# Fitting a nanobody to a greasy patch on a dioxygenase

How does a binder cover an oily surface without stranding the polar groups within it? This site, on an Fe2OG dioxygenase domain-containing protein from Nostoc sphaeroides, mixes leucines, isoleucines and aromatic rings with hydroxyls and exposed backbone. Burying the former is generally favorable, while burying the latter is costly unless they find hydrogen-bond partners.

Target sequence: MELGFVKKRIEKFVDIKFNSVLANLYRDGSDSNGWHSDNEKELGENPIIASLSLGASRKFKLRNNRNGENIDLILENGSLLIMAGSTQTYWKHTVPKTRQNVSPRINLTYRVVNNLNP

Starting nanobody: QVQLQESGGGLVQAGGSLRLSCTVSGRTDDTLASGWFRQAAGKGREFVAAMNKPGGNIYHTDSVKGRFTISKDSAKNTMYLQMNSLKPEDTAVYYCAHSIFQTVRPERIPYQNWGQGTQVTVSS

Co-folded model of the target and the binder:
Amino acid sequence: MELGFVKKRIEKFVDIKFNSVLANLYRDGSDSNGWHSDNEKELGENPIIASLSLGASRKFKLRNNRNGENIDLILENGSLLIMAGSTQTYWKHTVPKTRQNVSPRINLTYRVVNNLNP
Amino acid sequence: QVQLQESGGGLVQAGGSLRLSCTVSGRTDDTLASGWFRQAAGKGREFVAAMNKPGGNIYHTDSVKGRFTISKDSAKNTMYLQMNSLKPEDTAVYYCAHSIFQTVRPERIPYQNWGQGTQVTVSS
């Protein structure tokens, strides 16, 4: 699968051009990503985040910073998850460790980085 | 917080039409998908139709394609489900819902805000 072709398909779906991609490899269940938000300053206010999952399914959790509401998802092979609006302001997310025997997973996170003007 | 309220349900003969309304109050700037679900007595809740906010894509489950139309009036903060050619198997409580996620599979994502539901009964 060519990453450039996939990027263009995602951009057409959300009608936006991404200029950044972050790849994360989860080799097995002991690899994880702790609670965080994609709220770095260069992403600006209300970033649009496209997360593409490849390989093994992994649990993805969100927690609301204000009221503690929790959302659980399973991100399966080939799934595309879009987040936008003030989600990165009011929610943190995580890919927790699991003791289950899981195969590798790659996540591609497409974003728009707004530091093009030095 | 988002509050959703359905209206427009009722009793209708097969072949008839109804229009359901979903009125939204509260903050909606995080909503990426808005949808309709239904639950027949003794069954689980099933996806009917959804509308994505960015791009405006509309999705209908196969059993309602060509008969049901989802639409939105942004000035009134109201989403609609126009239901034509109603069948007895469309009988259910209909719910509107909002999600902070968007995906190509809107039936497969969680929805965080739900209305109380409105009963639609289609008689033979």

All structures and binding effects described here are computed, not measured. Numbering is sequential along each chain and follows no antibody scheme. Each round mutates the incumbent, the best nanobody so far, and is judged against it.

## Round 1: D to N at position 30, T to G at position 103

The binder's D30, in CDR1, hydrogen-bonds to target S86, and its T103, in CDR3, bonds to the backbone of target L80. What happens when one loses its charge and the other its side chain?

Result: The pair is predicted to be very harmful. No reliable binding geometry emerges, so neither mutation can be singled out.

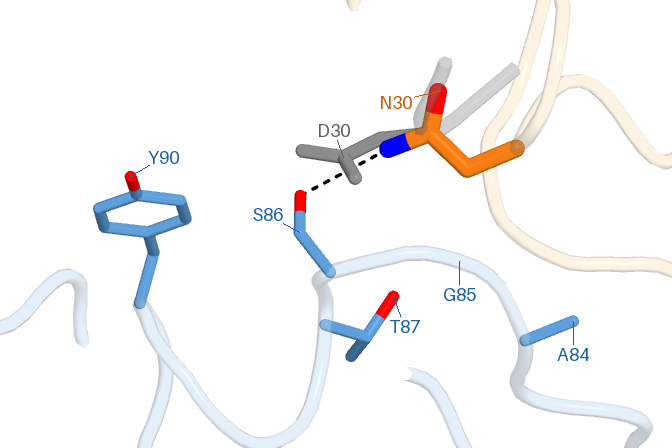
D to N at position 30 near target S86 and T87, with the old side chain gray, the new one orange and target residues blue. Each close-up shows one of several predicted models, with close polar atoms joined by dashes; only those that persist from model to model count as bonds in the text.

## Round 2: R to D at position 27, Y to M at position 59, T to I at position 103

On the binder, R27 (CDR1) hydrogen-bonds to target S86, Y59 (CDR2) grazes target F13, and T103 bonds to target L80. How does a charge reversal fare alongside two nonpolar replacements?

Result: Predicted affinity falls sharply. The nanobody cannot be placed with confidence, leaving the cause open.

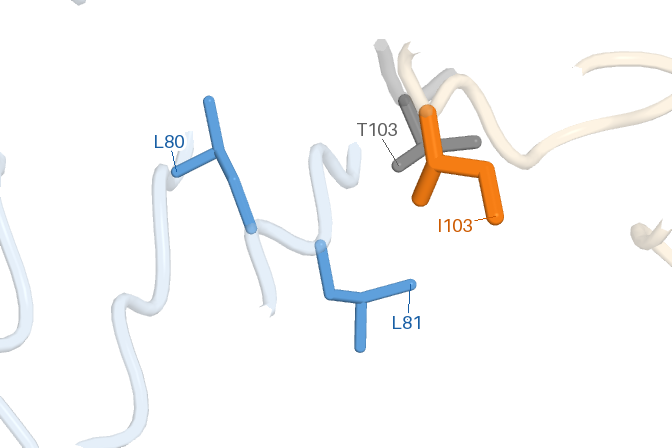
T to I at position 103 beside target L80 and L81.

## Round 3: R to K at position 27, Y to N at position 59

The binder's R27 again gives up the group that bonds to target S86, and Y59 the ring near target F13. Is keeping the positive charge enough?

Result: The modelled interface deteriorates badly, with no dependable arrangement. Arginine's shape or the tyrosine may matter, but the two change together.

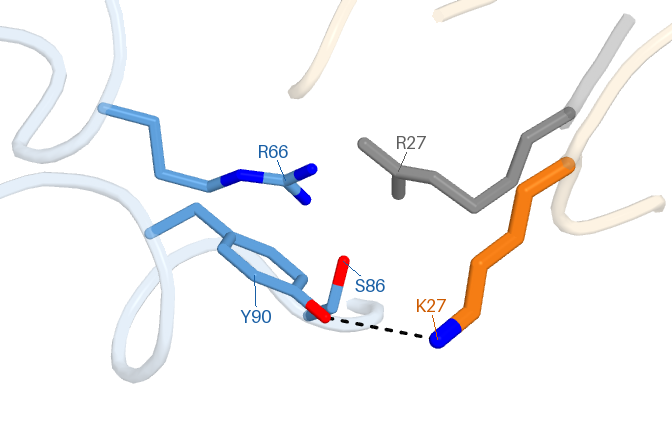
R to K at position 27 with target R66, S86 and Y90.

## Round 4: V to P at position 104

The binder's V104, in CDR3, rests against target F13. What does a backbone-constraining ring do here?

Result: Proline is predicted to be helpful and joins the incumbent. It keeps the F13 contact and adds target L80. Broader nonpolar packing is the likely reason, perhaps aided by a stiffer loop.

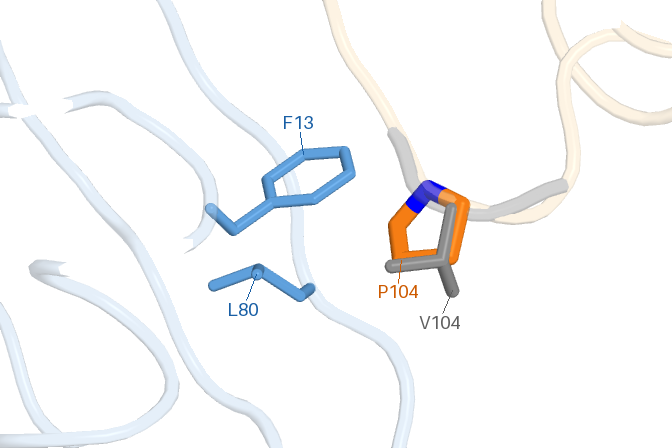
V to P at position 104 beside target F13 and L80.

## Round 5: Q to E at position 102, P to N at position 110

In CDR3, Q102 lies against target F13 and I82 and shares a backbone hydrogen bond with I82. The binder's P110 covers target I71 and L73. Do more polar residues suit these spots?

Result: Predicted affinity drops steeply, and the complex becomes too uncertain to read. Burying a charge or an amide against oily neighbors may be costly.

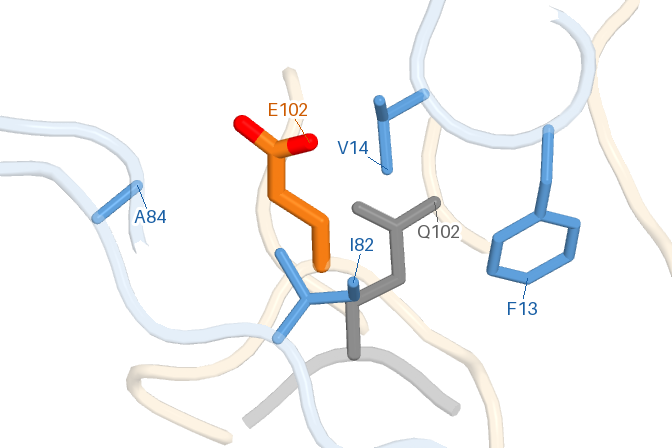
Q to E at position 102, overlaid on the earlier design's pose, with target F13, V14, I82 and A84.

## Round 6: D to S at position 30, P to W at position 54, R to G at position 108

In the incumbent, D30 only skims target A84 through T87, P54 (CDR2) hardly reaches target V14, and R108 (CDR3) forms a salt bridge with target E76. What comes of shrinking two side chains and enlarging one?

Result: The modelled interface improves, and all three mutations carry forward. W54 spreads across target V14, I16, I48, I82 and A84. The binder's S30 and D29 hydrogen-bond to target S86, while G108 has no lasting contact. The new packing and bonds plausibly outweigh the lost salt bridge, though their shares are unknown.

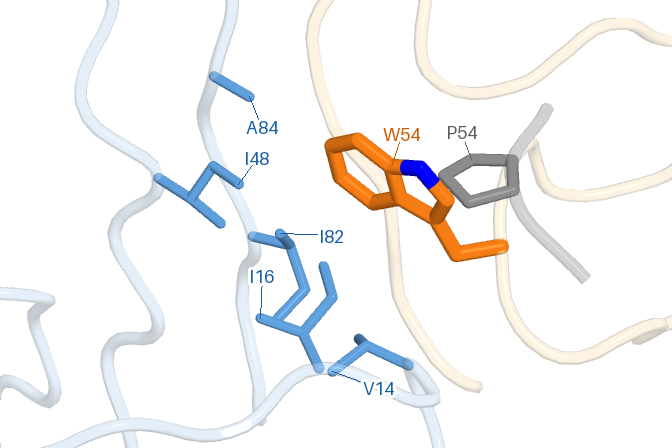
P to W at position 54 among target V14, I16, I48, I82 and A84.

## Round 7: G to K at position 55, N to L at position 57

In CDR2, G55 brushes target F13, V14 and D15, while N57 leans on F13. Can lysine and leucine make use of these neighbors?

Result: Together they are predicted to be strongly harmful, and no trustworthy complex appears. The loop may need glycine's flexibility, but that is untested alone.

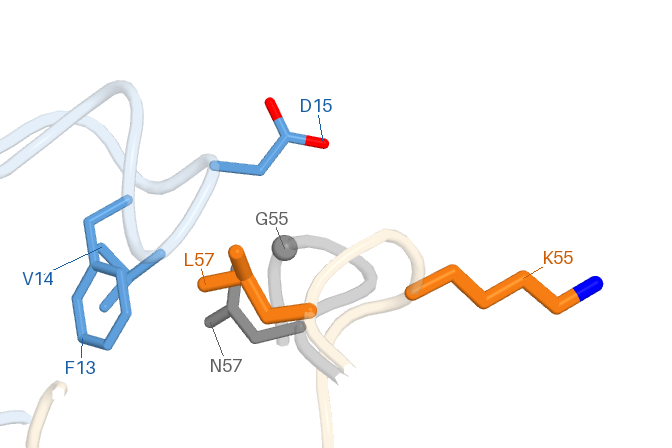
G to K at position 55 and N to L at position 57, overlaid on the earlier design's pose, near target F13, V14 and D15.

## Round 8: N to R at position 57, G to R at position 108

The binder's N57 touches target F13, and G108 makes no steady contact. What do two arginines bring?

Result: Predicted affinity rises, so both enter the incumbent, restoring the original residue at 108. Neither holds a persistent contact with the target, so contacts do not explain the gain.

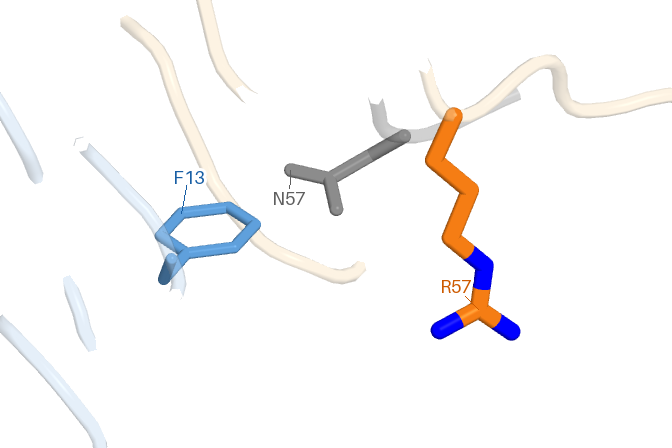
N to R at position 57 with target F13.

## Round 9: D to T at position 29, N to L at position 52

The binder's D29 (CDR1) hydrogen-bonds to target S86, including its backbone, and N52 (CDR2) sits at the fringe of target F13. How do less polar replacements fare?

Result: The modelled interface deteriorates greatly. The nanobody shifts, and neither new residue engages steadily. Its I100 gains contacts with target A84 and T87, and W54 with F13, but S30 loses its bonds to target S86 and T87. Releasing CDR1 probably costs more than the shift gains.

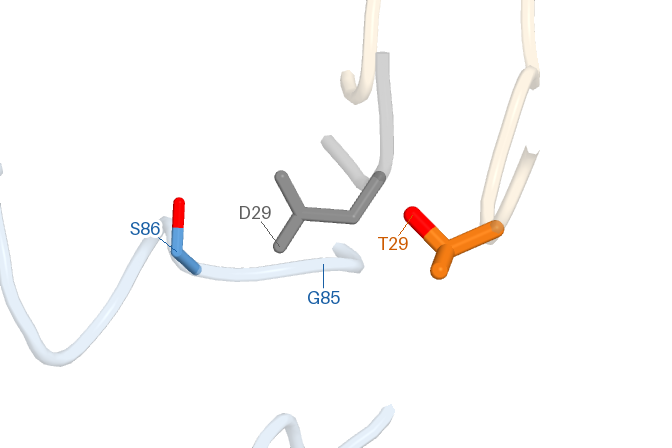
D to T at position 29 beside target G85 and S86.

## Round 10: F to I at position 101, T to I at position 103

In CDR3, F101 nestles among target L62, I71, L73, L81 and M83, while T103 bonds to the target's L80 backbone. Can isoleucine serve in both places?

Result: Predicted affinity falls a long way. Of those five target residues, I101 reaches only L73 and L81. I103 touches L81 but loses the hydrogen bond, and the binder's Q102 and P104 leave target F13. An underfilled hollow and the missing bond may both contribute.

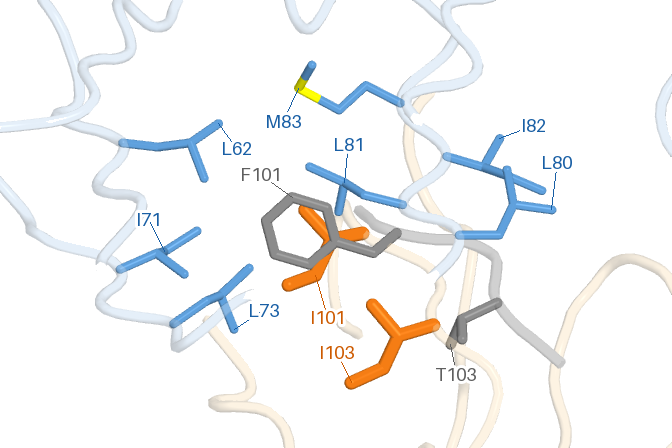
F to I at position 101 and T to I at position 103 amid target L62, I71, L73, L80, L81 and M83.

## Round 11: T to R at position 103

The binder's T103 makes its single hydrogen bond to target L80. What does a long, charged side chain offer?

Result: Arginine is predicted to be harmful. Yet it keeps that bond, forms a salt bridge with target E76, bonds to S79 and touches L81. The contacts do not account for the loss; immobilizing and desolvating arginine may cost more than they repay.

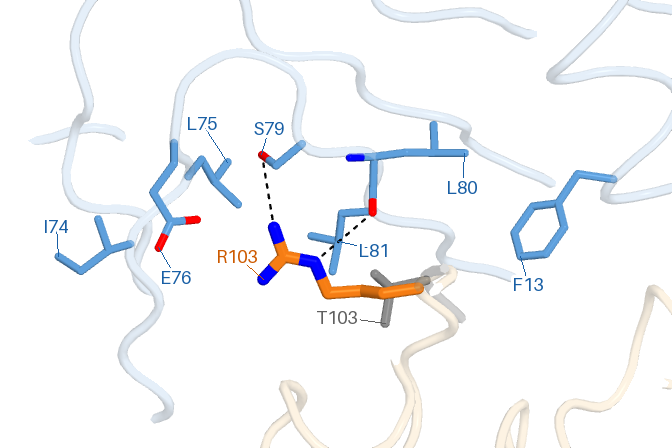
T to R at position 103 near target E76, S79, L80 and L81.

## Round 12: N to L at position 52

The binder's N52 scarcely meets target F13. What does leucine do when D29 stays in place?

Result: This mutation alone is predicted to be very harmful. L52 finds no stable partner, the nanobody shifts much as in round 9, and its D29 and S30 lose bonds to target S86. Asparagine may support the loop arrangement that positions the binder.

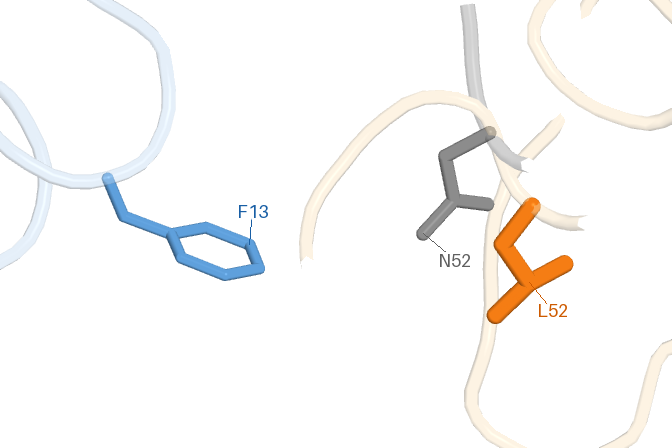
N to L at position 52 with target F13.

## Round 13: S to D at position 30, W to V at position 54, Q to N at position 112

The binder's S30 bonds to target S86 and T87, W54 covers target V14, I16, I48 and I82, and Q112 (CDR3) touches target I71. What follows from an added charge and two shorter side chains?

Result: The modelled interface deteriorates severely. V54 retains only V14, D30 bonds to target W91 instead, and the binder's D29 loses its bond to the S86 backbone. N112 still touches I71, so the other two mutations seem likelier causes.

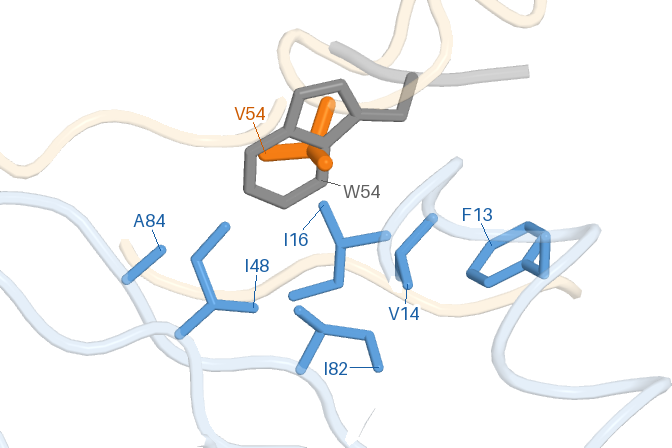
W to V at position 54 with target V14, I16, I48 and I82.

## Round 14: S to D at position 30, W to P at position 54, P to V at position 104

The binder's S30 and W54 hold the same contacts, and P104 touches target F13 and L80. How do the starting residues fare with R57 present?

Result: Predicted affinity falls heavily. P54 has no steady contact and V104 loses L80. D30 bonds to target S86, but the binder's D29 lets go. Reduced packing and weaker CDR1 attachment are both plausible reasons.

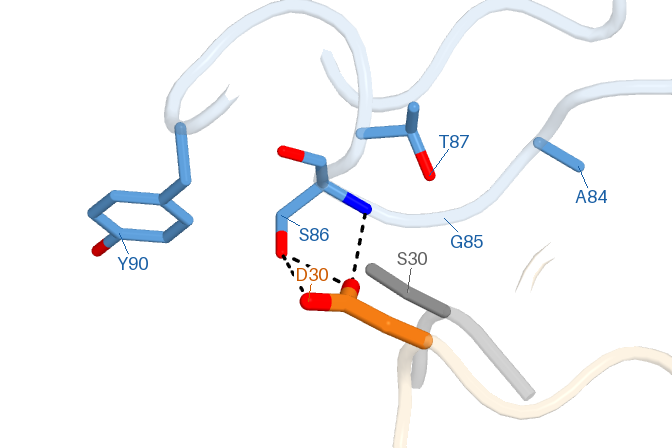
S to D at position 30 near target A84, G85, S86, T87 and Y90.

## Round 15: T to V at position 103, R to E at position 108

The binder's T103 bonds to target L80, while R108 has no regular partner. What happens on swapping a hydroxyl for a methyl and reversing a charge?

Result: The combination is predicted to be highly harmful, with no credible placement. Valine cannot make a side-chain hydrogen bond, and glutamate might repel target E76, but neither explanation is isolated.

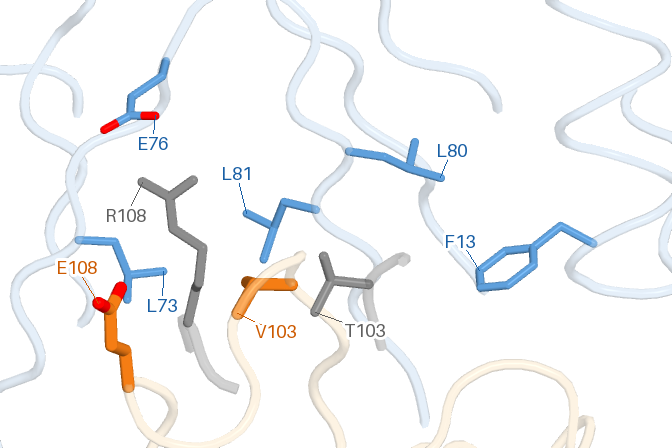
T to V at position 103 and R to E at position 108 with target F13, L73, E76, L80 and L81.

## What this target wants

The overall best is the incumbent from round 8, with S30, W54, R57 and P104 differing from the start. Its modelled interface is confident and far better than the original.

Final nanobody: QVQLQESGGGLVQAGGSLRLSCTVSGRTDSTLASGWFRQAAGKGREFVAAMNKWGGRIYHTDSVKGRFTISKDSAKNTMYLQMNSLKPEDTAVYYCAHSIFQTPRPERIPYQNWGQGTQVTVSS

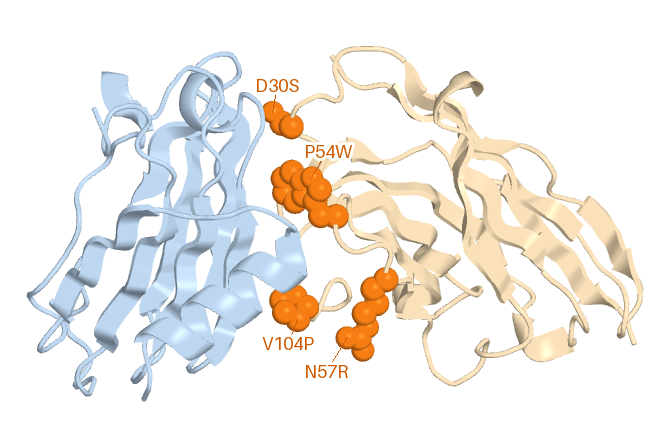
The final complex, target pale blue and binder pale orange, with side chains that differ from the start as orange spheres.

The predictions favor broad nonpolar coverage. Binder position 101 appears to want an aromatic ring among target L62, I71, L73, L81 and M83, and position 54 a large ring over target V14, I16, I48 and I82. Proline suits 104, against target F13 and L80. The binder's L32, I100, P110 and Q112 complete the packing.

They also favor well-placed polar groups: binder D29 and S30 at target S86, R27 at target Y90, Q102 pairing backbones with target I82, and compact T103 bonding to target L80. The binder's two arginines at 57 and 108 are favored together, for unclear reasons.

On this computed evidence, avoid leucine at binder position 52 and arginine at 103. Be wary of other replacements at 103, smaller side chains at 54 or 101, and added polarity at 102 or 110, although these appear only in combinations.